Designing a minibinder against an archaeal nucleotidyl transferase domain protein

How can a small helical binder cover a patch of aromatic and aliphatic side chains while accommodating the acidic and basic groups around it? This site poses that problem on a polymerase nucleotidyl transferase domain-containing protein from a Hadesarchaea archaeon.

Target sequence, possibly one domain of the protein: MGLLIVISEFRKFKGWVLLEFFLSHPSTKIHFREVVRRLGLSPRTAQVYLRAFEKDRILLAEEIGNLRIFYLNNELPLVRELKKANLLLTLNELRFLDRFLEGNQGTVSLAVYGSYADGTNDEKSDMDFLVIKRGALDESPFKEIERRVKKDVTVMCMEPAEWNARAKERDPFYINVVRKHILLYGADLVVE

Starting binder: DMERILKRLLRYAKRKGAGKRVQILIELMIKLVRIESRLRRSRRRSSGSGRRRRRRRRRRRRR

The predicted pose of the binder on its target:
């Protein structure tokens, strides 16, 4: 089955285009005419989708003067899950995992942590990655994220022995990452 | 048909015990595809129904 083809075709649907804008701009408040202008949608299409997302509480609306302002409902658990899914769809579009593994053979684990891992990210958040591997990191896939997505990327790379030592010492970084992460590849981060 | 493909995918994901995040995404995908399909049908009716649009305008003017 062509799951990647299905995902690629789905991202072209106007409803996803509209939602993706808000998921990528979690703190932006924008009025109806600006949604239409920025996304190149017909007013009817924008209205139908905005109403649908408002009904599902994915978007919130408020009246300021004679303008109706829309923004993402960041406190809704569904929205936090959608933000995480949007990250994964974005990484898939970049073919990030495949490119990462081409240059980083022998990687034990690759994960996202921080605000992107729990869906609390905003426009200023770094994408935080943890790589557990021996040897030097090939950073080119991460630089491609920065170029294509216009987001700063922070990569923590350490050898398995260092990760195990942090687990044994109950290092705050280890505890924080294990608590909130998205494993993209490899072994579970929990050390026994 | 994207909707049918997604419905089959959802049934498969449920049978295999896919995580809640995956199922919620597929359900949202199905919803958005349905909305867009209705919008496309409505546009086709509008484009092919110039006579209906004129009737509505004439009825309003005759008041």
């Amino acid at each position: 089955m062509g799951l990647l083809i299905v995902i690629s075709e789905f991202r072209k649907f106007k409803g996803w285009v509209l939602l993706e804008f808000f998921l990528s701009h979690p703190s932006t408040k924008i009025h109806f005419r600006e949604v239409v202008r920025r996304l190149g949608l017909s007013p009817r299409t924008a209205q139908v989708y905005l109403r649908a997302f408002e009904k599902d509480r994915i978007l919130l609306a408020e009246e300021i003067g004679n303008l109706r302002i829309f923004y993402l409902n960041n406190e809704l658990p569904l929205v936090r899950e959608l933000k995480k899914a949007n990250l994964l769809l974005t990484l898939n579009e970049l073919r990030f995992l495949d490119r990462f593994l081409e240059g980083n053979q022998g990687t034990v684990s690759l994960a996202v942590y921080g605000s992107y891992a729990d869906g609390t990210n905003d426009e200023k958040s770094d994408m935080d990655f943890l790589v557990i591997k021996r040897g030097a990191l090939d950073e080119s896939p991460f630089k491609e994220i920065e170029r294509r997505v216009k987001k700063d990327v922070t990569v923590m790379c350490m050898e398995p022995a260092e990760w195990n030592a942090r687990a044994k010492e109950r290092d705050p970084f280890y505890i924080n990452v294990v608590r909130k992460h998205i494993l993209l590849y490899g072994a579970d981060l929990v050390v026994e | 048909d994207m909707e049918r493909i997604l419905k089959r995918l959802l049934r498969y994901a449920k049978r295999k015990g896919a995580g809640k995040r995956v199922q919620i995404l597929i359900e949202l995908m199905i919803k958005l595809v349905r909305i867009e399909s209705r919008l496309r049908r409505s546009r086709r009716r509008s484009s092919g129904s110039g006579r209906r649009r004129r009737r509505r305008r004439r009825r309003r003017r005759r008041r």

The binder's second helix makes most of the contacts, crossing the target's Phe10, Phe13, Tyr49 and Phe53, with target Lys14, Arg44, Asp56 and Glu81 nearby. All structures and binding effects described here are computed, and none is measured. Each step mutates the parent, meaning the best binder so far, and mutations carry forward only where stated.

1. What does L39F do to a binder leucine that rests against target Arg44, Thr45, Val48 and Tyr49? Prediction: a large loss of binding. The variant cannot be placed reliably on the target. A rigid aromatic ring may be too bulky for the space that leucine occupies.

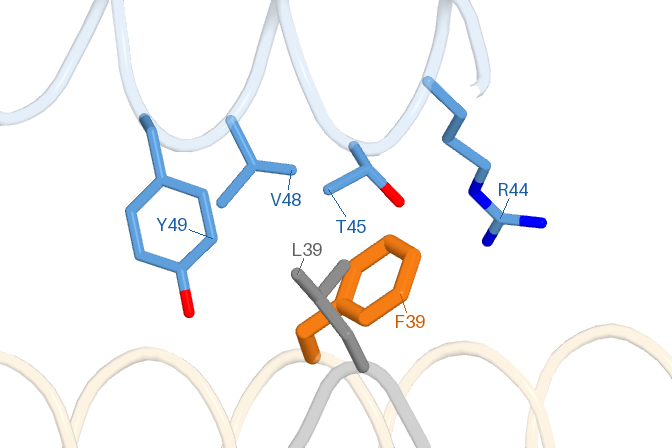
L39F, with the old side chain gray, the new one orange, and target Arg44, Thr45, Val48 and Tyr49 blue. Dashes in these pictures mark polar contacts in a single prediction; the text follows the consensus of the predictions, so the two can differ.

2. What follows from L28I/E36K, where binder Leu28 touches target Leu82, and binder Glu36 lies against target Phe13 and Lys14, hydrogen bonding to the Lys14 backbone and Tyr49? Prediction: binding is about the same, and the parent stays. Ile28 still touches Leu82, while Lys36 keeps only Phe13. The binder's Arg21 and Ile24 gain contacts as its Met2 loses some, so opposing effects may cancel.

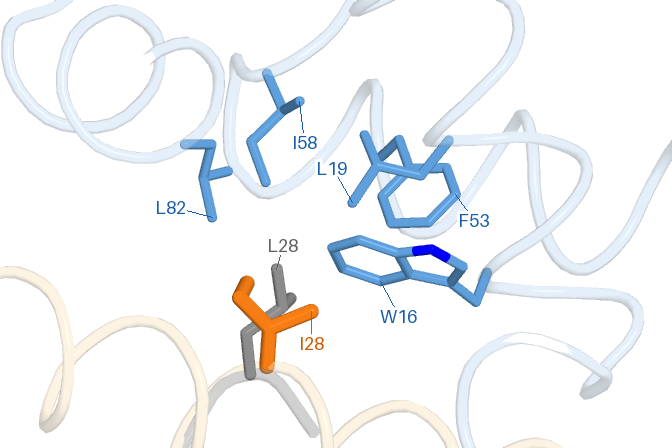
L28I beside target Trp16, Leu19, Phe53, Ile58 and Leu82.

3. Binder Arg21 forms a salt bridge with target Glu81, so how does R21D fare? Prediction: the mutation is expected to weaken binding. No dependable arrangement of the complex emerges. A short acidic side chain facing the target's glutamate plausibly turns attraction into repulsion.

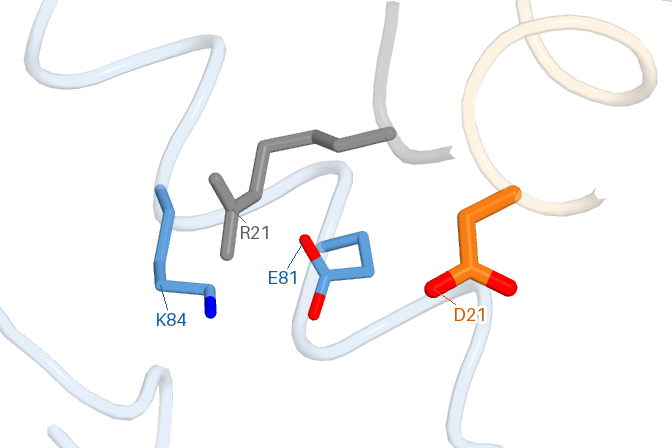
R21D near target Glu81 and Lys84.

4. What happens when I35R replaces the binder isoleucine lying against target Tyr49? Prediction: a large loss, with the binder's position left uncertain. Isoleucine offers a compact nonpolar surface to the tyrosine ring, and a long, charged arginine probably substitutes poorly for it.

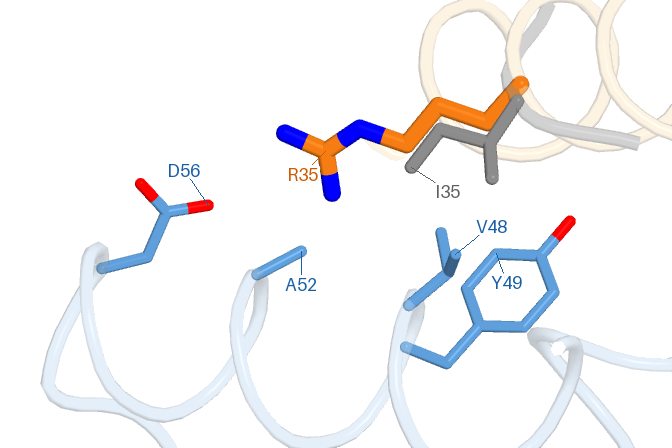
I35R among target Val48, Tyr49, Ala52 and Asp56.

5. How does M29R/L32E affect binding, given that binder Met29 touches target Phe10, while binder Leu32 sits among target Phe10, Gly15, Tyr49 and Phe53? Prediction: the pair is expected to weaken binding. The variant has no well-defined placement. Burying charges among aromatic rings is likely costly because they must shed water, though the two mutations cannot be judged separately.

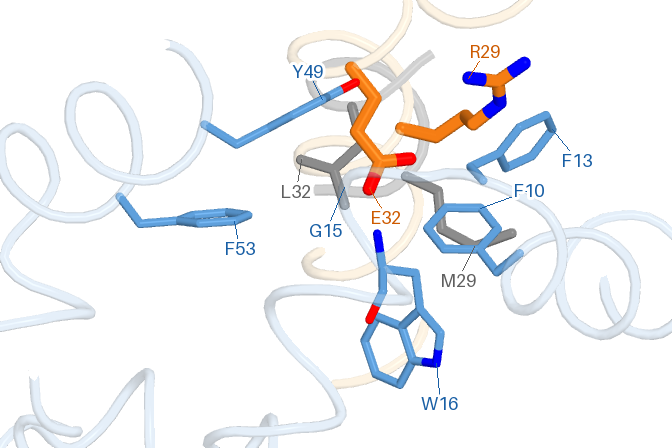
M29R/L32E with target Phe10, Phe13, Gly15, Trp16, Tyr49 and Phe53.

6. Besides its nonpolar contacts, binder Leu32 makes a backbone hydrogen bond to target Tyr49; what does L32P do? Prediction: the loss is large, and no trustworthy complex results. Proline lacks the amide hydrogen needed within a helix, so it probably distorts the binder in the middle of its contact surface.

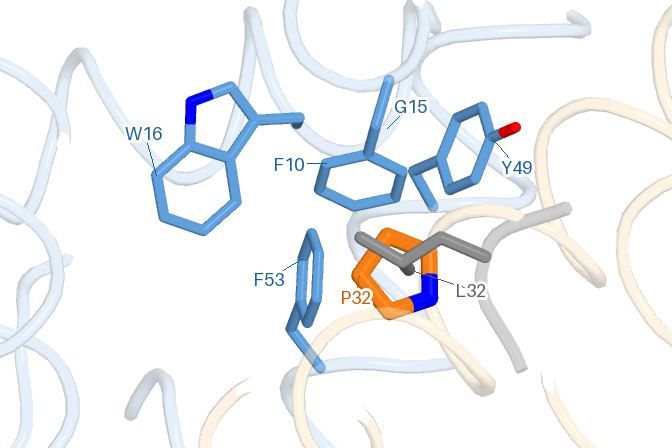
L32P laid onto the earlier design's pose, near target Phe10, Gly15, Trp16, Tyr49 and Phe53.

7. What comes of E36W/R40V, which changes the binder glutamate beside target Phe13, Lys14 and Tyr49, along with an arginine that has no lasting target contact? Prediction: a large loss of binding. The new contacts cannot be assigned with confidence. Tryptophan may crowd the site and valine may destabilize the helix, but neither is tested alone.

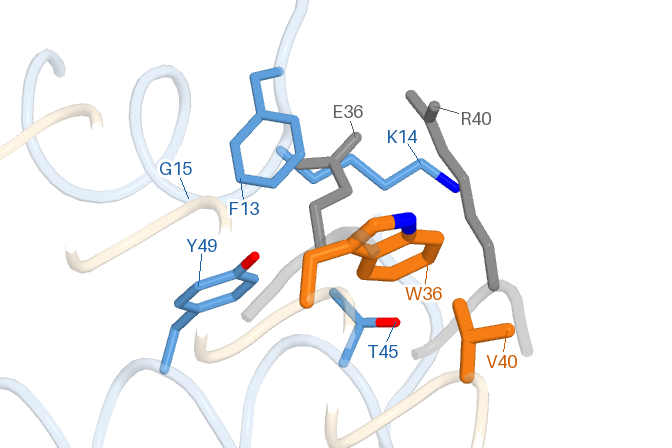
E36W/R40V beside target Phe13, Lys14, Gly15, Thr45 and Tyr49.

8. What if E36A trims that same glutamate, with its hydrogen bonds to target Lys14 and Tyr49, to a methyl side chain? Prediction: this is expected to weaken binding. Ala36 touches only target Phe13, and binder Leu32 loses its backbone bond to Tyr49, although binder Arg21 and Ile24 gain contacts. The missing hydrogen bonds may contribute, but step 2 loses them without a net penalty, so they do not fully explain the result.

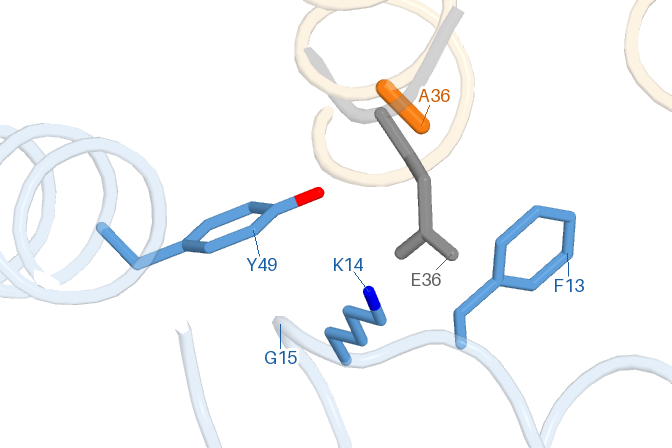
E36A with target Phe13, Lys14, Gly15 and Tyr49.

9. How does L32V, a shortening of the binder side chain among target Phe10, Gly15, Tyr49 and Phe53, change things? Prediction: a gain in binding, and this variant becomes the parent. Val32 keeps the same partners and the backbone bond to Tyr49, while binder Glu36 adds a hydrogen bond to the backbone of target Gly15. Valine branches at the beta carbon, next to the backbone, a shape that may let the helix settle more comfortably.

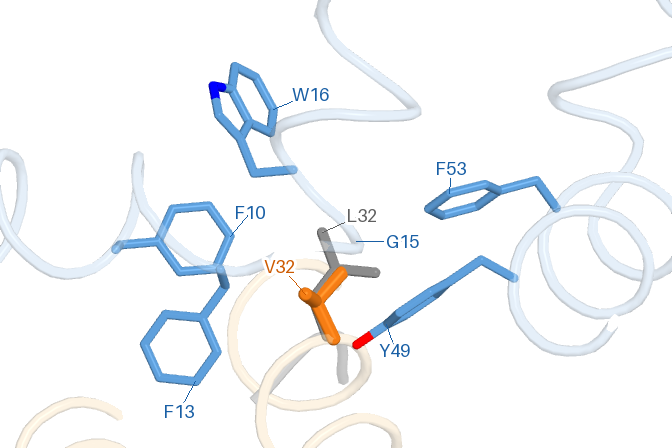
L32V among target Phe10, Phe13, Gly15, Trp16, Tyr49 and Phe53.

10. Binder Leu25 touches target Leu82; what is the effect of L25I? Prediction: the mutation is expected to strengthen binding, and it carries forward. Ile25 retains Leu82 and also meets target Glu81. Moving the branch toward the backbone may fit this stretch of target helix better without changing the side chain's size.

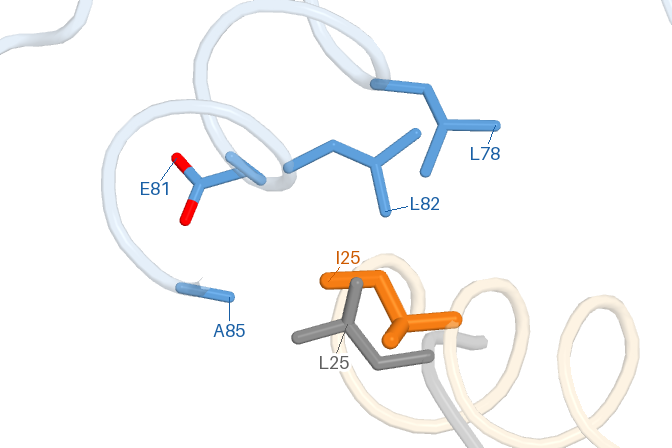
L25I facing target Leu78, Glu81, Leu82 and Ala85.

11. What does E36P do, now that binder Glu36 touches target Phe13 and hydrogen bonds to target Lys14, Gly15 and Tyr49? Prediction: a large loss, with no reliable binding geometry. Proline removes the carboxylate and, probably more importantly, disrupts the helix that presents the neighbouring contact residues.

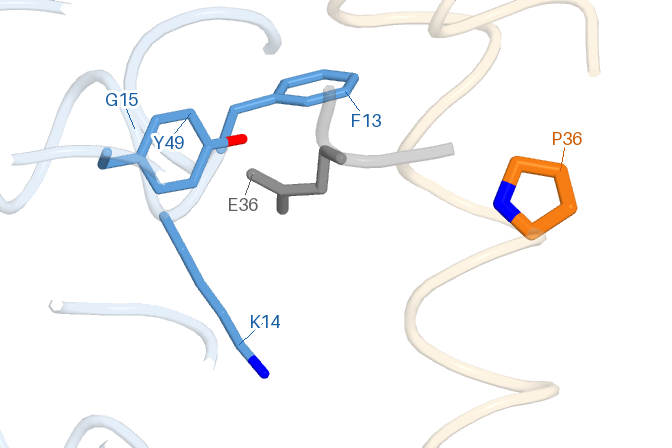
E36P laid onto the earlier design's pose, beside target Phe13, Lys14, Gly15 and Tyr49.

12. What happens when V32I adds a carbon to the binder valine contacting target Phe10, Gly15, Tyr49 and Phe53? Prediction: a gain, so Ile32 joins Ile25 in the parent. The partners and the backbone bond to Tyr49 are unchanged. Isoleucine may fill the space more completely while preserving valine's beta branch, though the contacts alone do not show why it helps.

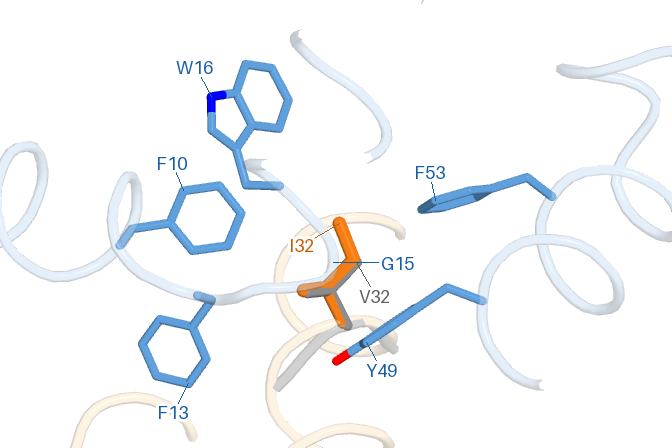
V32I among target Phe10, Phe13, Gly15, Trp16, Tyr49 and Phe53.

13. How does I24E/I25V fare, with binder Ile24 resting on target Leu78 and binder Ile25 on target Glu81 and Leu82? Prediction: together they are expected to strengthen binding, and both enter the parent. Glu24 only grazes Leu78, and Val25 keeps both partners. Binder Arg21 gains contact with target Pro77 but loses its salt bridge to Glu81. Glutamate may suit a partly exposed position, or valine may fit more neatly; the credit cannot be divided.

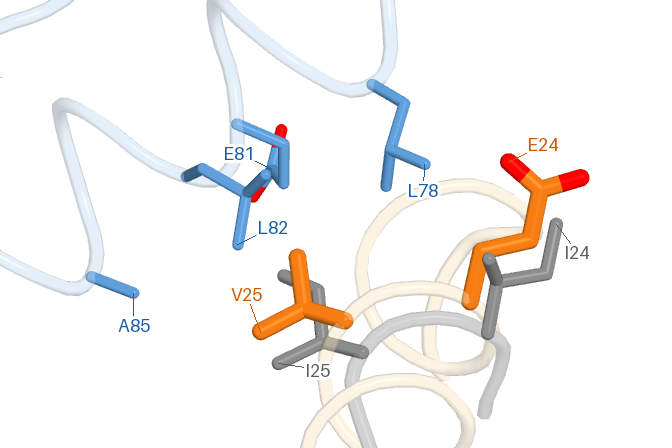
I24E/I25V near target Leu78, Glu81, Leu82 and Ala85.

14. What results when E36G removes the binder side chain that reaches target Phe13, Lys14, Gly15 and Tyr49? Prediction: essentially no change, and the parent keeps Glu36. Gly36 retains only the backbone bond to Tyr49, and binder Leu39 loses touch with target Val48. The glutamate's side-chain bonds therefore seem dispensable in this parent, perhaps because glycine permits a close backbone approach.

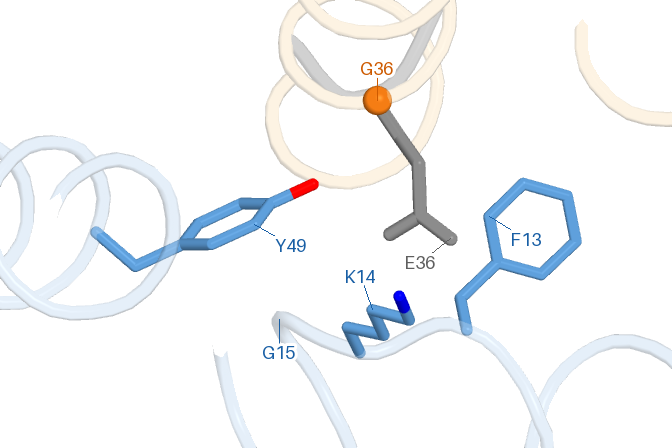
E36G beside target Phe13, Lys14, Gly15 and Tyr49.

15. Binder Leu28 now contacts target Phe53, Ile58 and Leu82, and binder Ile32 reaches target Trp16 as well as its earlier partners; what does L28N/I32V do? Prediction: it is expected to weaken binding greatly. The binder's placement becomes uncertain. Returning to valine undoes step 12, and polar asparagine probably adds a cost in nonpolar surroundings, although it is not tested alone.

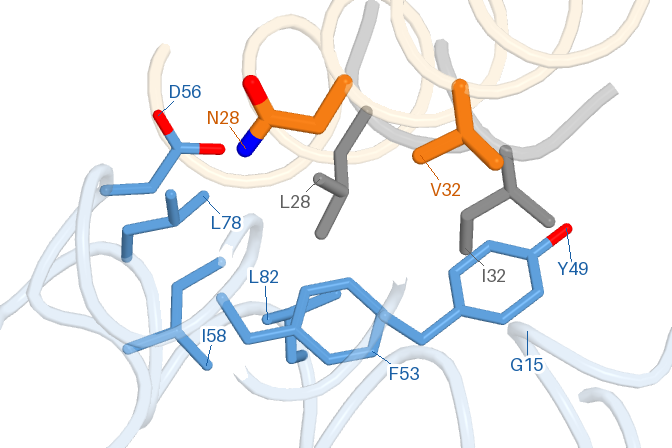
L28N/I32V laid onto the earlier design's pose, with target residues including Tyr49, Phe53, Ile58 and Leu82.

16. What is the effect of M29A on the binder methionine that leans against target Phe10? Prediction: binding stays about level, and the parent retains Met29. Alanine still touches Phe10, suggesting that the part of the side chain nearest the backbone provides enough contact.

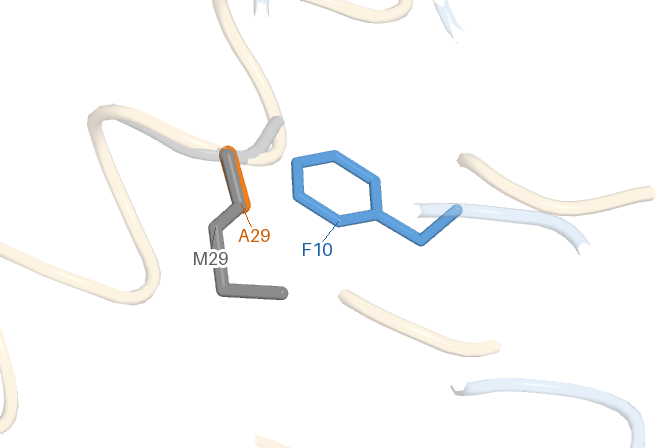
M29A next to target Phe10.

17. How does E36V compare with the binder's glutamate and its contacts to target Phe13, Lys14, Gly15 and Tyr49? Prediction: a large loss. The binder shifts, and Val36 lies against target Phe13, Tyr49 and Phe53 without the former hydrogen bonds. Binder Met2 leaves target Val6 and Phe13, while new contacts form elsewhere, including binder Leu9 with Val6. A branched nonpolar group here may draw the helix into a less favorable position.

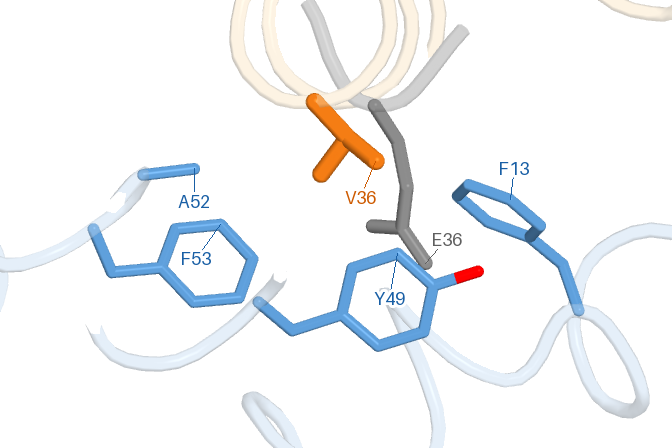
E36V with the old binder laid onto the new pose, near target Phe13, Tyr49, Ala52 and Phe53.

18. What does I32L/E36G do to the binder isoleucine among target Phe10, Gly15, Trp16, Tyr49 and Phe53, and the glutamate bonded to target Lys14, Gly15 and Tyr49? Prediction: a loss of binding. Leu32 keeps its other partners but misses Phe10, and Gly36 holds only the backbone bond to Tyr49. Since E36G alone is neutral in this parent, leucine is the likely cause, by itself or in combination with glycine.

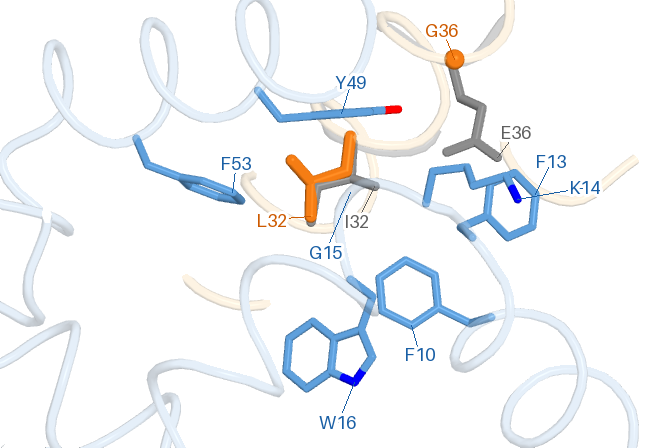
I32L/E36G with target Phe10, Phe13, Lys14, Gly15, Trp16, Tyr49 and Phe53.

The best design overall is the parent established in step 13: DMERILKRLLRYAKRKGAGKRVQEVIELMIKIVRIESRLRRSRRRSSGSGRRRRRRRRRRRRR

It differs from the start by I24E/L25V/L32I. Together these mutations give a large predicted gain in binding, and the interface is modelled with confidence.

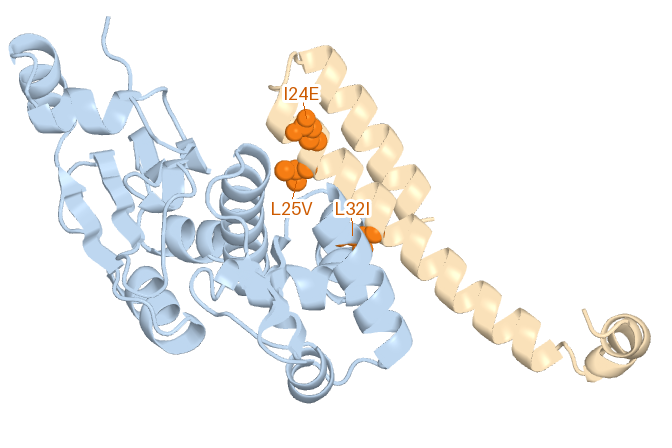
The whole final complex, with the target pale blue, the binder pale orange and the side chains changed by I24E/L25V/L32I as orange spheres.

What does this target want from a binder? The predictions favor an unbroken helix that presents aliphatic side chains to the target's aromatic patch. At the centre, binder position 32 does best with isoleucine, followed by valine and then leucine. Around it, binder Leu28 covers target Phe53, Ile58 and Leu82, while binder Ile35 and Leu39 lie against target Tyr49. Position 25 favors a beta-branched residue facing target Glu81 and Leu82, with valine alongside binder Glu24 the best combination tried. Position 29 accepts either methionine or alanine.

Among the binder's polar positions, the predictions favor arginine over aspartate at 21, even though its salt bridge is absent from the best design. Position 36 suits glutamate or, alongside Ile32, glycine, both of which keep a backbone bond to target Tyr49. Binder Lys31 pairs with target Asp56, binder Ser42 bonds to target Arg44, and binder Met2 and Val33 cover target Phe10 and Phe13, but their importance is untested.

The predictions argue against proline in the contact helix, phenylalanine at 39, arginine at 35, and alanine or valine at 36. With less certainty, because the mutations come in pairs, they also discourage charges at 29 and 32, asparagine at 28, and tryptophan at 36 with valine at 40.